# Shaping a nanobody against an actinomycete recombinase

A surface that mixes oily patches, charged side chains and exposed backbone sets a binder a chemical problem: it must cover the oily parts without leaving polar groups buried and unpaired. Here that surface belongs to a recombinase family protein from Actinomycetes, possibly a single domain of it, and the binder is a nanobody.

Target sequence: MARTAILYARSNRRENVDRQVRELEEWCDRAGVVPVSTVAEVAIGVRASRRCKQVLMDAAAGLADLVLIRDVSRLSEDPAQLEQIIGEHRSRLAISREDRHH

Starting nanobody: QVQLQESGGGLVQAGGSLRLSCAASAAISSAYQMGWYRQAPGKERAAAAAAFGGGFGLAADSVKGRFTISRDNAKNTVYLQMNSLKPEDTAVYYCAAFDLSNPDGDYWGQGTQVTVSS

In silico complex, binder last:
Amino acid sequence: MARTAILYARSNRRENVDRQVRELEEWCDRAGVVPVSTVAEVAIGVRASRRCKQVLMDAAAGLADLVLIRDVSRLSEDPAQLEQIIGEHRSRLAISREDRHH
Amino acid sequence: QVQLQESGGGLVQAGGSLRLSCAASAAISSAYQMGWYRQAPGKERAAAAAAFGGGFGLAADSVKGRFTISRDNAKNTVYLQMNSLKPEDTAVYYCAAFDLSNPDGDYWGQGTQVTVSS
């Protein structure tokens, strides 16, 4: 069975969010992953939003195999919170830019 | 605004079944993720099942194979069929609707108690 993912995109501008979503969808196509939900936010805050935390909780419960993000800073720019999130959720996080060569 | 009303909770013996209903006050478009969440005493609220807008109905690992979410668009109602109930399923069950097009569009019901006796 193909693995499933919730796509999570976040930026302070809609154009950047839309670009993230397209990048994540293309990643899913290449990886043979099924995107079951797309959660896209235009948000200014530093910490993980309520919607971000809900996405993580849903995947942790097994509603999807993965949470797919462009990079870890999409979850939080607060270093302490980010460390906590990664510690709890690493096995279900997929990062579209982790394998890219630049 | 969407108001959600749960019903169908109650006391049931282990191995039994219950069917929860969640009536929505307005039509729920495909842009909404509908779900059932539960909170046991002393624990954080956790997902039990979700109906994604693309027609996917999925259950959380802890209830997979026992709980089934379904949707009746004509009645604006979402159901949770709970079979083979266990004492650890005892919780308040909340219906939720998340408008994925609107970050402020999270709606929750008041909850319905499910108690599973051994």

Residues are numbered sequentially along each chain, without an antibody numbering scheme. All structures and binding effects are predicted from modelled interfaces, not measured.

At the start, the binder's CDR2 and framework cover the target's Val36 and Leu63, binder Tyr37 hydrogen-bonds to target Gln54 and Asp58, and CDR3 meets target Arg50 and Arg51. Each step makes substitutions in the running best, initially this design.

## Step 1: S101Y

Binder Ser101, in CDR3, has no steady contact with the target. How is a tyrosine here predicted to alter the interaction?

Result: The predicted interaction is diminished, and the starting design stays. The variant has no reliable pose, so contacts cannot explain the loss.

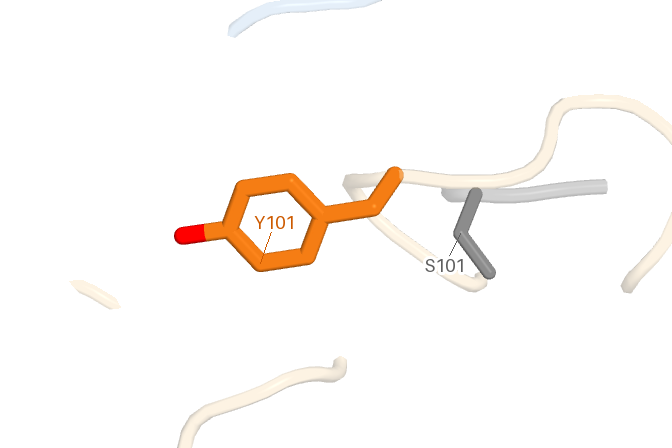
S101Y, with no target residue close enough to draw; close-ups show the old side chain in gray, the new in orange and target residues in blue. The close-ups each come from a single predicted structure, whose polar contacts are dashed; the text counts only contacts that most of the models share.

## Step 2: F52G

Binder Phe52, in CDR2, rests against target Val36 and Ser37. Does glycine bring about stronger predicted binding than that of the running best?

Result: No, predicted binding weakens greatly, and Phe52 stays. The model cannot place the variant with confidence. Losing the ring probably uncovers a hydrophobic patch, and glycine may also loosen the loop.

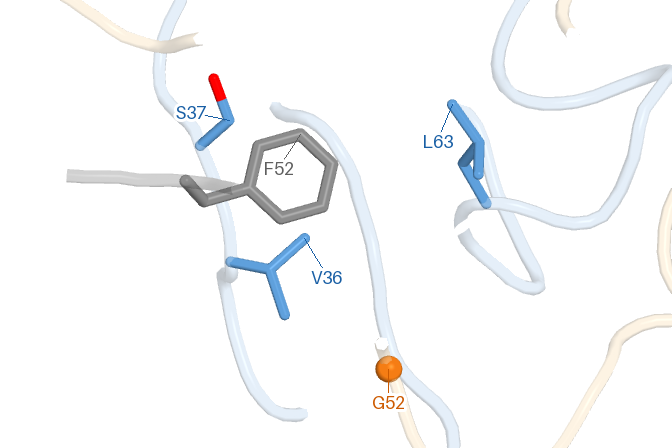
F52G laid onto the earlier pose, with target Val36, Ser37 and Leu63.

## Step 3: A50V

Binder Ala50, in CDR2, lies against target Leu63. What is valine likely to do to binding?

Result: Likely diminish it, so Ala50 stays. Valine still meets Leu63, but binder Gln33 loses its hydrogen bond to target Asp58, and binder Phe98 leaves target Gln54. The branched side chain may crowd a close fit.

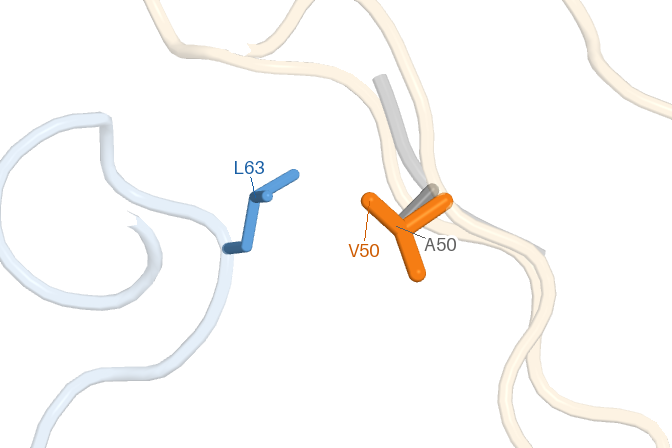
A50V beside target Leu63.

## Step 4: A50S

The same binder alanine, against target Leu63, now becomes serine. Does this variant represent a predicted improvement in binding?

Result: No; predicted binding is neither clearly better nor worse, and alanine is retained. Serine only grazes Leu63, while binder Lys64 gains a hydrogen bond to the backbone of target Gly62. Taken with valine, this suggests that small size matters more here than polarity.

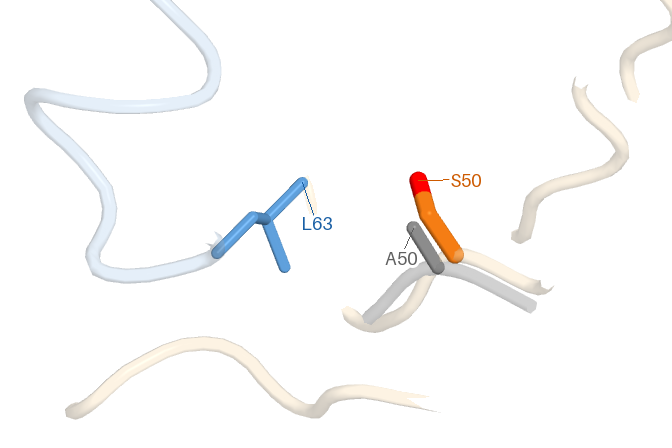
A50S beside target Leu63.

## Step 5: L58F/D99N/L100P

Binder Leu58, in CDR2, contacts target Leu63. In CDR3, Asp99 hydrogen-bonds through its backbone to target Arg51, and Leu100 brushes the target's Ser37–Val39 strand and Arg51. How do these substitutions alter the modelled interaction?

Result: It is diminished, and none is kept. No dependable pose emerges. Added bulk, lost charge or a stiffened loop could each be responsible.

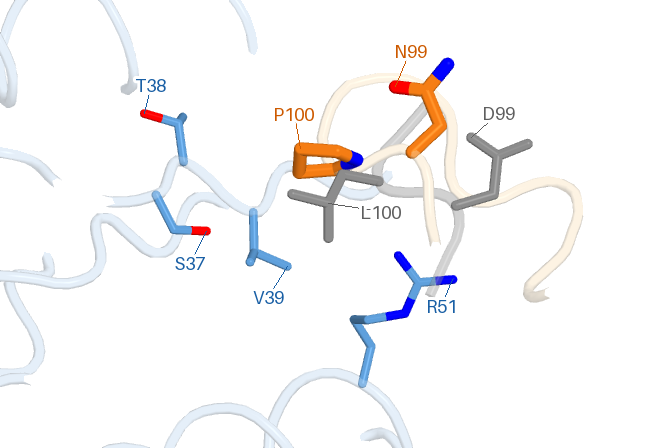
L100P and D99N, with target Ser37, Thr38, Val39 and Arg51.

## Step 6: A31S

Binder Ala31, in CDR1, makes no lasting target contact. Does serine bring about stronger predicted binding?

Result: Yes, stronger binding is predicted, and A31S joins the running best. Ser31 makes no lasting contact either. Elsewhere, binder Lys64 gains a hydrogen bond to the backbone of target Gly62, and binder Gln33 trades target Asp58 for Ser37. The benefit is presumably indirect, and these contacts do not settle its cause.

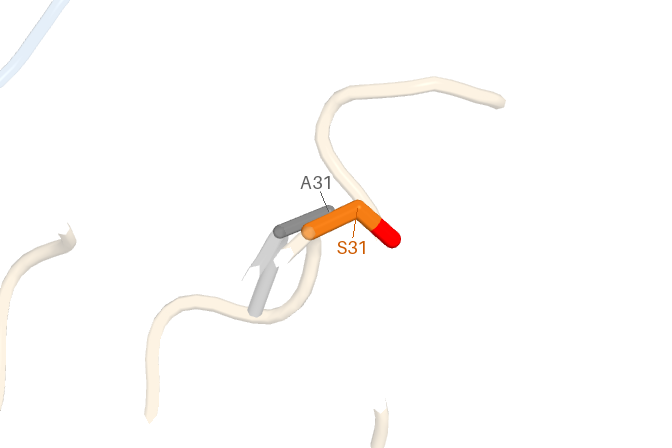
A31S, with no target residue near enough to be drawn.

## Step 7: S101Y

Binder Ser101 still has no steady partner on the target. With Ser31 in place, what is tyrosine likely to do to binding?

Result: Likely diminish it greatly, so Ser101 remains. The pose is again uncertain, leaving no contacts to explain the loss.

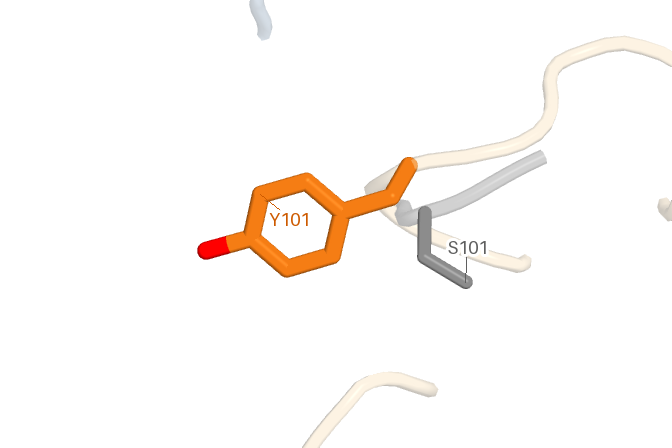
S101Y laid onto the earlier pose, with no target residue in drawing range.

## Step 8: F52N/P103V/D106T

Binder Phe52 now covers target Val36, Ser37 and Leu63. In CDR3, the backbone of Pro103 hydrogen-bonds to target Arg50, and Asp106 forms salt bridges with Arg50 and Arg51. Does this variant represent a predicted improvement?

Result: No, a large predicted regression, and it is discarded. It has no trustworthy pose. An aromatic ring and a negative charge vanish together as the loop changes, so no single substitution can be blamed.

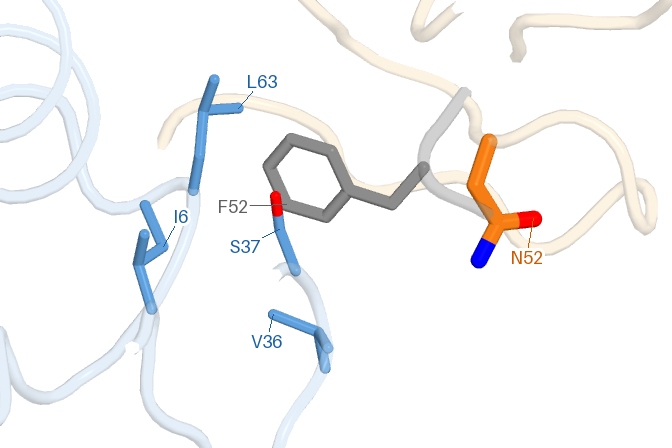
F52N laid onto the earlier pose, with target Ile6, Val36, Ser37 and Leu63.

## Step 9: F52L/L58I/D104G

Binder Phe52 and Leu58 share target Val36 and Leu63, while CDR3's Asp104 lightly touches target Arg50 and Arg51. How do these substitutions alter the predicted interaction?

Result: It is greatly diminished, and the running best stands. No convincing pose is found. Both CDR2 positions remain hydrophobic, so shape may matter there, but the acid lost from CDR3 could equally be the cause.

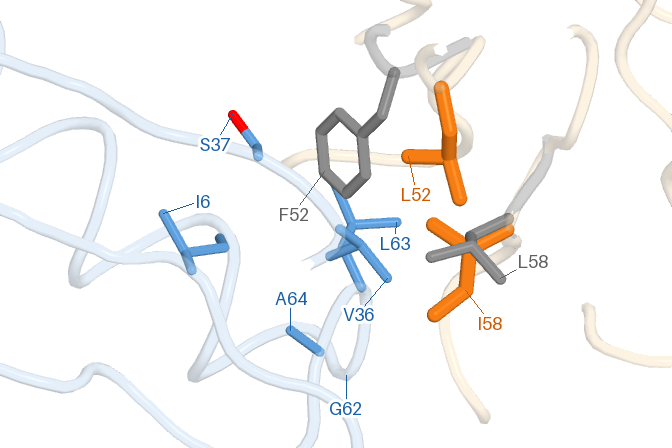
F52L and L58I laid onto the earlier pose, near target Val36, Ser37 and Leu63.

## Step 10: Q33K/F56L/D106N

Binder Gln33, in CDR1, hydrogen-bonds to target Ser37. Phe56, in CDR2, leans on target Val34 and Val36, and Asp106 pairs with target Arg50 and Arg51. Do these substitutions bring about stronger predicted binding?

Result: No, predicted binding weakens sharply, and all are dropped. The placement is unreliable. A more positive binder may suit the arginines poorly, though the smaller residue at 56 could also contribute.

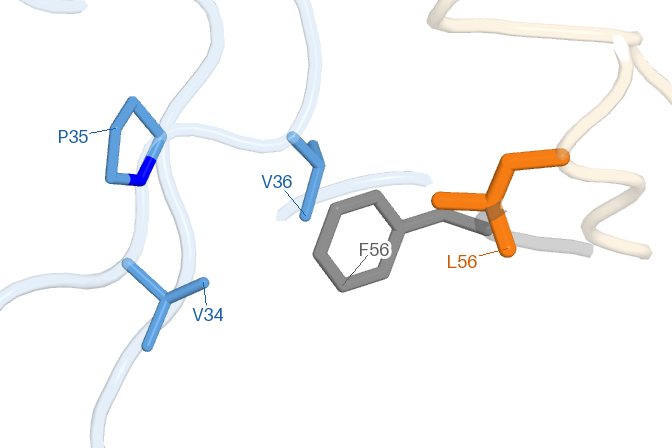
F56L beside target Val34, Pro35 and Val36.

## Step 11: P103Y

Binder Pro103 hydrogen-bonds to target Arg50 through its backbone. What is tyrosine likely to do to binding?

Result: Likely diminish it greatly, so proline stays. Tyr103 settles against target Arg14, Val17 and Ala40, but binder Phe56 loses target Val34 and Val36. The new packing seems to come at the expense of the CDR2 side.

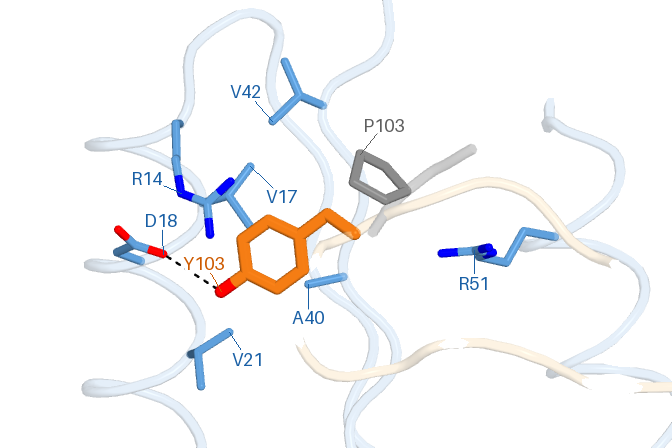
P103Y, with the old binder laid onto the new pose, near target Arg14, Val17 and Ala40.

## Step 12: A59D/P103S/D106N

Binder Ala59, in CDR2, skims target Gly62 and Leu63. Pro103 bonds to target Arg50, and Asp106 to both Arg50 and Arg51. Does this variant represent a predicted improvement?

Result: No, a large predicted regression, and it is set aside. Its pose is unresolved. A charge beside a leucine, a freer loop and lost salt bridges are all plausible costs.

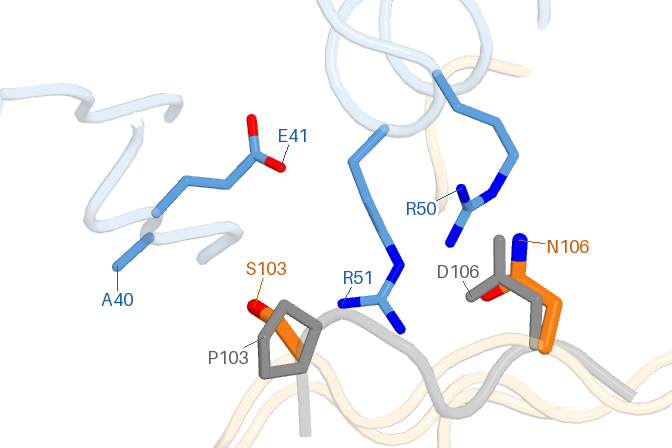
P103S and D106N laid onto the earlier pose, with target Ala40, Glu41, Arg50 and Arg51.

## Step 13: L58S

Binder Leu58 sits against target Val36 and Leu63. How does serine alter the predicted interaction?

Result: It is enhanced, and L58S is carried forward. Ser58 still contacts Leu63 and now hydrogen-bonds to its backbone. Binder Gln33 regains target Asp58, binder Leu100 reaches target Val39, and binder Phe56 exchanges target Val34 for Thr4. A smaller side chain may let the surfaces settle together more comfortably.

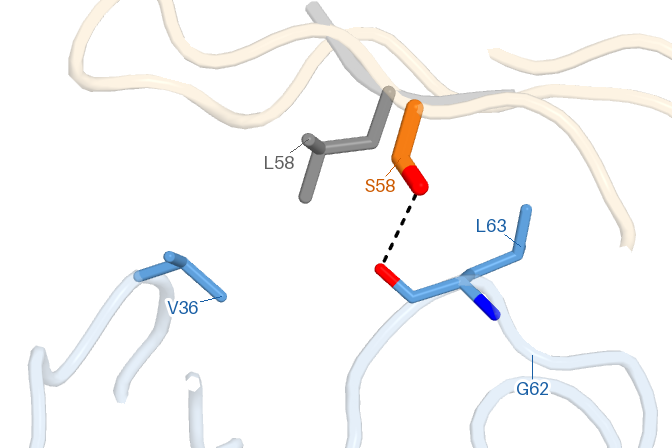
L58S with target Val36, Gly62 and Leu63.

## Step 14: Q33M

Binder Gln33 now hydrogen-bonds to target Asp58. Does methionine bring about stronger predicted binding than that of the running best?

Result: No, predicted binding weakens greatly, and glutamine stays. Met33 hardly reaches Asp58, the pose shifts, and binder Phe56 leaves target Thr4. Methionine is similar in size but cannot donate a hydrogen bond, which this polar spot appears to need.

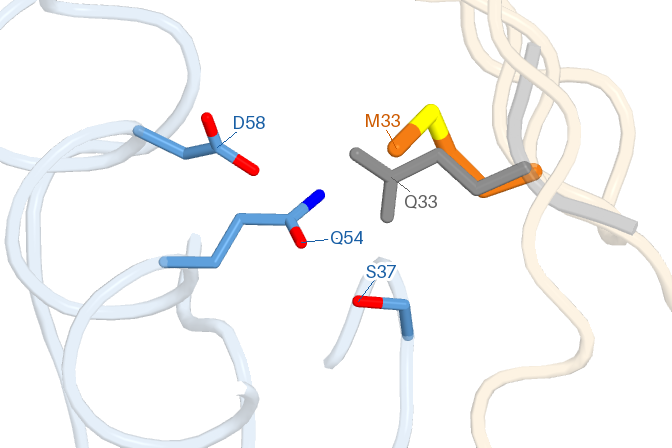
Q33M with target Ser37, Gln54 and Asp58.

## Step 15: P103Y

Binder Pro103 retains its backbone bond to target Arg50. With Ser58 in place, what is tyrosine likely to do to binding?

Result: Likely diminish it, and proline remains. Tyr103 lies on target Ala40 and Glu41 and hydrogen-bonds to the Ala40 backbone, while binder Phe52 gains target Leu63. However, binder Asp99 and Asn102 lose their backbone bonds to target Arg51, and binder Leu100 leaves target Val39. Accommodating the ring apparently disturbs the rest of CDR3.

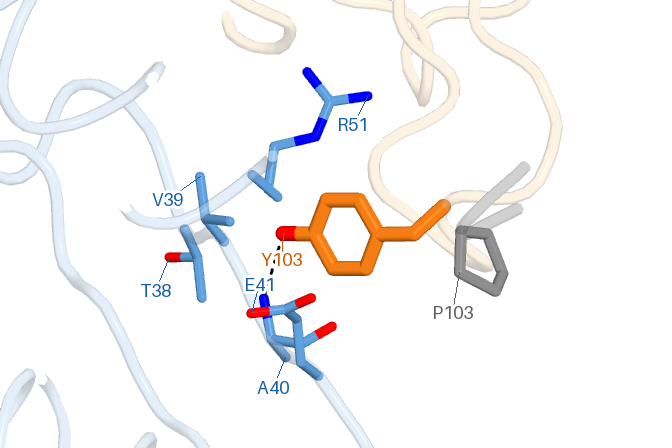
P103Y with target Ala40, Glu41 and Arg51.

## Step 16: P103I/D104R/D106P

Binder Pro103 bonds to target Arg50, Asp104 grazes Arg50 and Arg51, and Asp106 forms salt bridges with both. Does this variant represent a predicted improvement?

Result: No, a large predicted regression, and it is not kept. The binder adopts a different pose, with Ile103 on target Ile86, Arg90 and Leu93, Pro106 on target Glu83, and Arg104 near the like charge of target Arg90. Stripping these acids from the loop may remove its attraction to the original site.

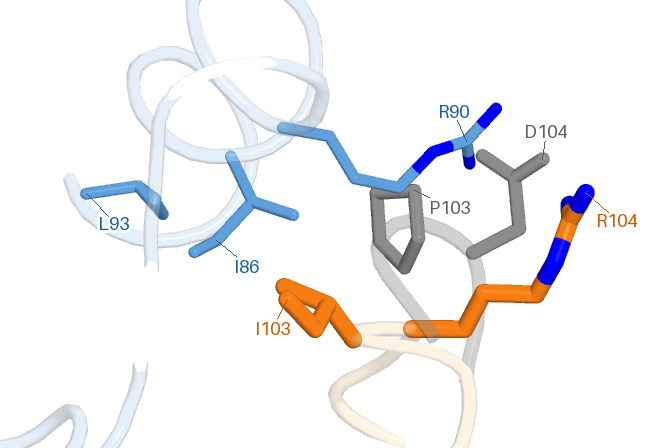
P103I and D104R, with the old binder laid onto the new pose, near target Ile86, Arg90 and Leu93.

## Step 17: F98L

Binder Phe98, in CDR3, rests on target Gln54. How does leucine alter the predicted interaction?

Result: It leaves the predicted interaction essentially unaltered, so Phe98 stays. Leu98 only brushes target Arg51 and Gln54. Binder Tyr37 gains packing on target Asp58, and binder Phe52 on target Leu63, while binder Gln33 and Asn102 lose their bonds to Asp58 and Arg51, respectively. The changes seem to cancel.

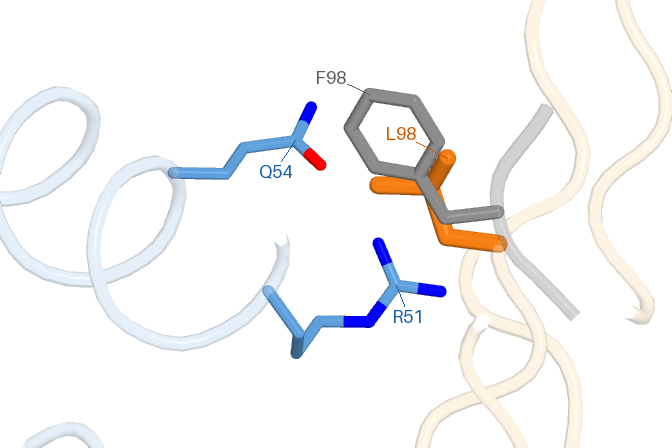
F98L with target Arg51 and Gln54.

## Step 18: F98L/S101Y/P103Y

In the binder's CDR3, Phe98 contacts target Gln54, Ser101 has no steady partner, and Pro103 bonds to target Arg50. Do these substitutions together bring about stronger predicted binding?

Result: Yes, stronger binding is predicted, and all three enter the running best. Tyr101 lies on target Ala40 and hydrogen-bonds through its backbone to target Arg14. Binder Leu100 forms a backbone-to-backbone bond with Ala40. Leu98 only skims target Gln54 and Asp58, and Tyr103 skims Arg14. The gains and losses elsewhere seen with F98L alone recur, and binder Phe56 leaves target Thr4.

None of these substitutions helped alone, although S101Y was tested only on earlier backgrounds. Together they may let CDR3 fit along the target's strand.

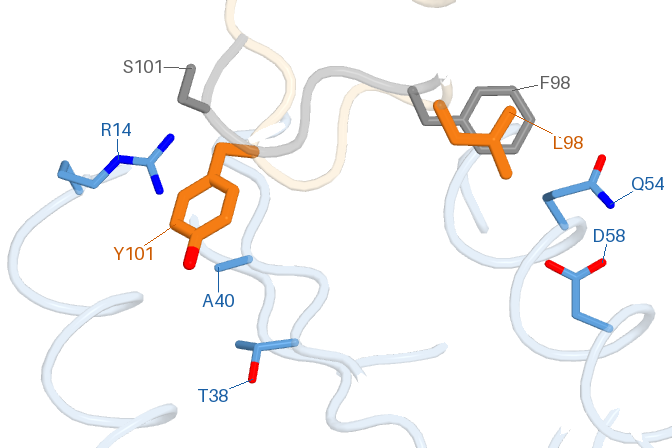
S101Y and F98L, with the old binder laid onto the new pose, near target Arg14, Ala40 and Gln54.

## Step 19: S58V

Binder Ser58 touches target Leu63 and hydrogen-bonds to its backbone. What is valine likely to do to binding?

Result: Likely very little, so serine stays. Val58 keeps the contact without the hydrogen bond. Compactness may therefore matter more than the hydroxyl, or valine's hydrophobic surface may compensate.

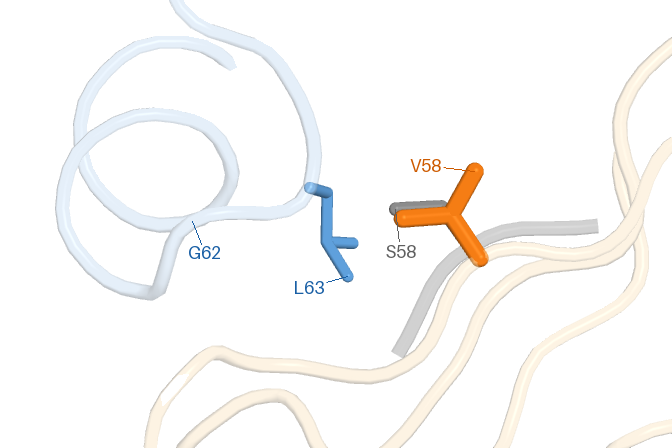
S58V with target Gly62 and Leu63.

## The final design

The best design overall comes from step 18 and carries A31S/L58S/F98L/S101Y/P103Y. It is predicted to bind far better than the start, with a confidently modelled interface.

Final sequence: QVQLQESGGGLVQAGGSLRLSCAASAAISSSYQMGWYRQAPGKERAAAAAAFGGGFGSAADSVKGRFTISRDNAKNTVYLQMNSLKPEDTAVYYCAALDLYNYDGDYWGQGTQVTVSS

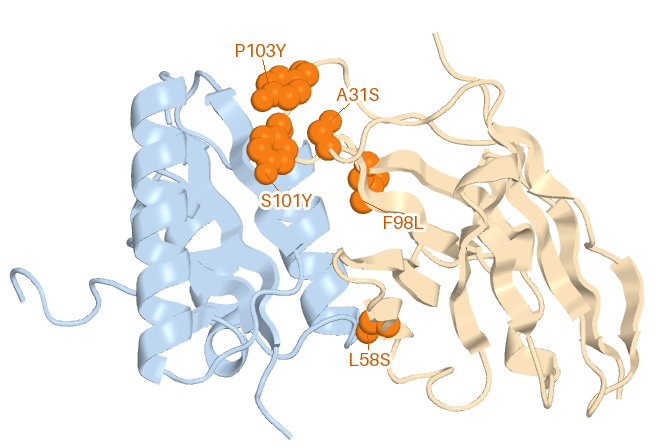
The final complex, with the target in pale blue, the binder in pale orange and side chains that differ from the start as orange spheres.

## What this target wants from a binder

Over the target's Val36 and Leu63, the predictions favor an aromatic ring at binder position 52, supported by Phe56, with compact neighbors: alanine or serine at 50, and serine or valine at 58. Beside these, the binder's framework residues Asp61 and Lys64 bond to the backbone of target Ala61 and Gly62.

The target's Ser37 and Asp58 call for polar partners, supplied by binder Gln33 and Tyr37. Target Arg51 is met by the backbone of binder Asp99 and the charge of Asp106. Every variant lacking that charge is predicted to bind far worse, though each has other substitutions too.

Along the target's Val39–Val42 strand and Arg14, the predictions favor packing and backbone hydrogen bonds from binder Leu100, Tyr101 and Asn102, obtained when Leu98, Tyr101 and Tyr103 arrive together. They also favor Ser31, for reasons the contacts leave open.

The predictions argue against removing the ring at binder position 52, adding bulk at 50, making 33 nonpolar, stripping acids from CDR3, or introducing either CDR3 tyrosine by itself.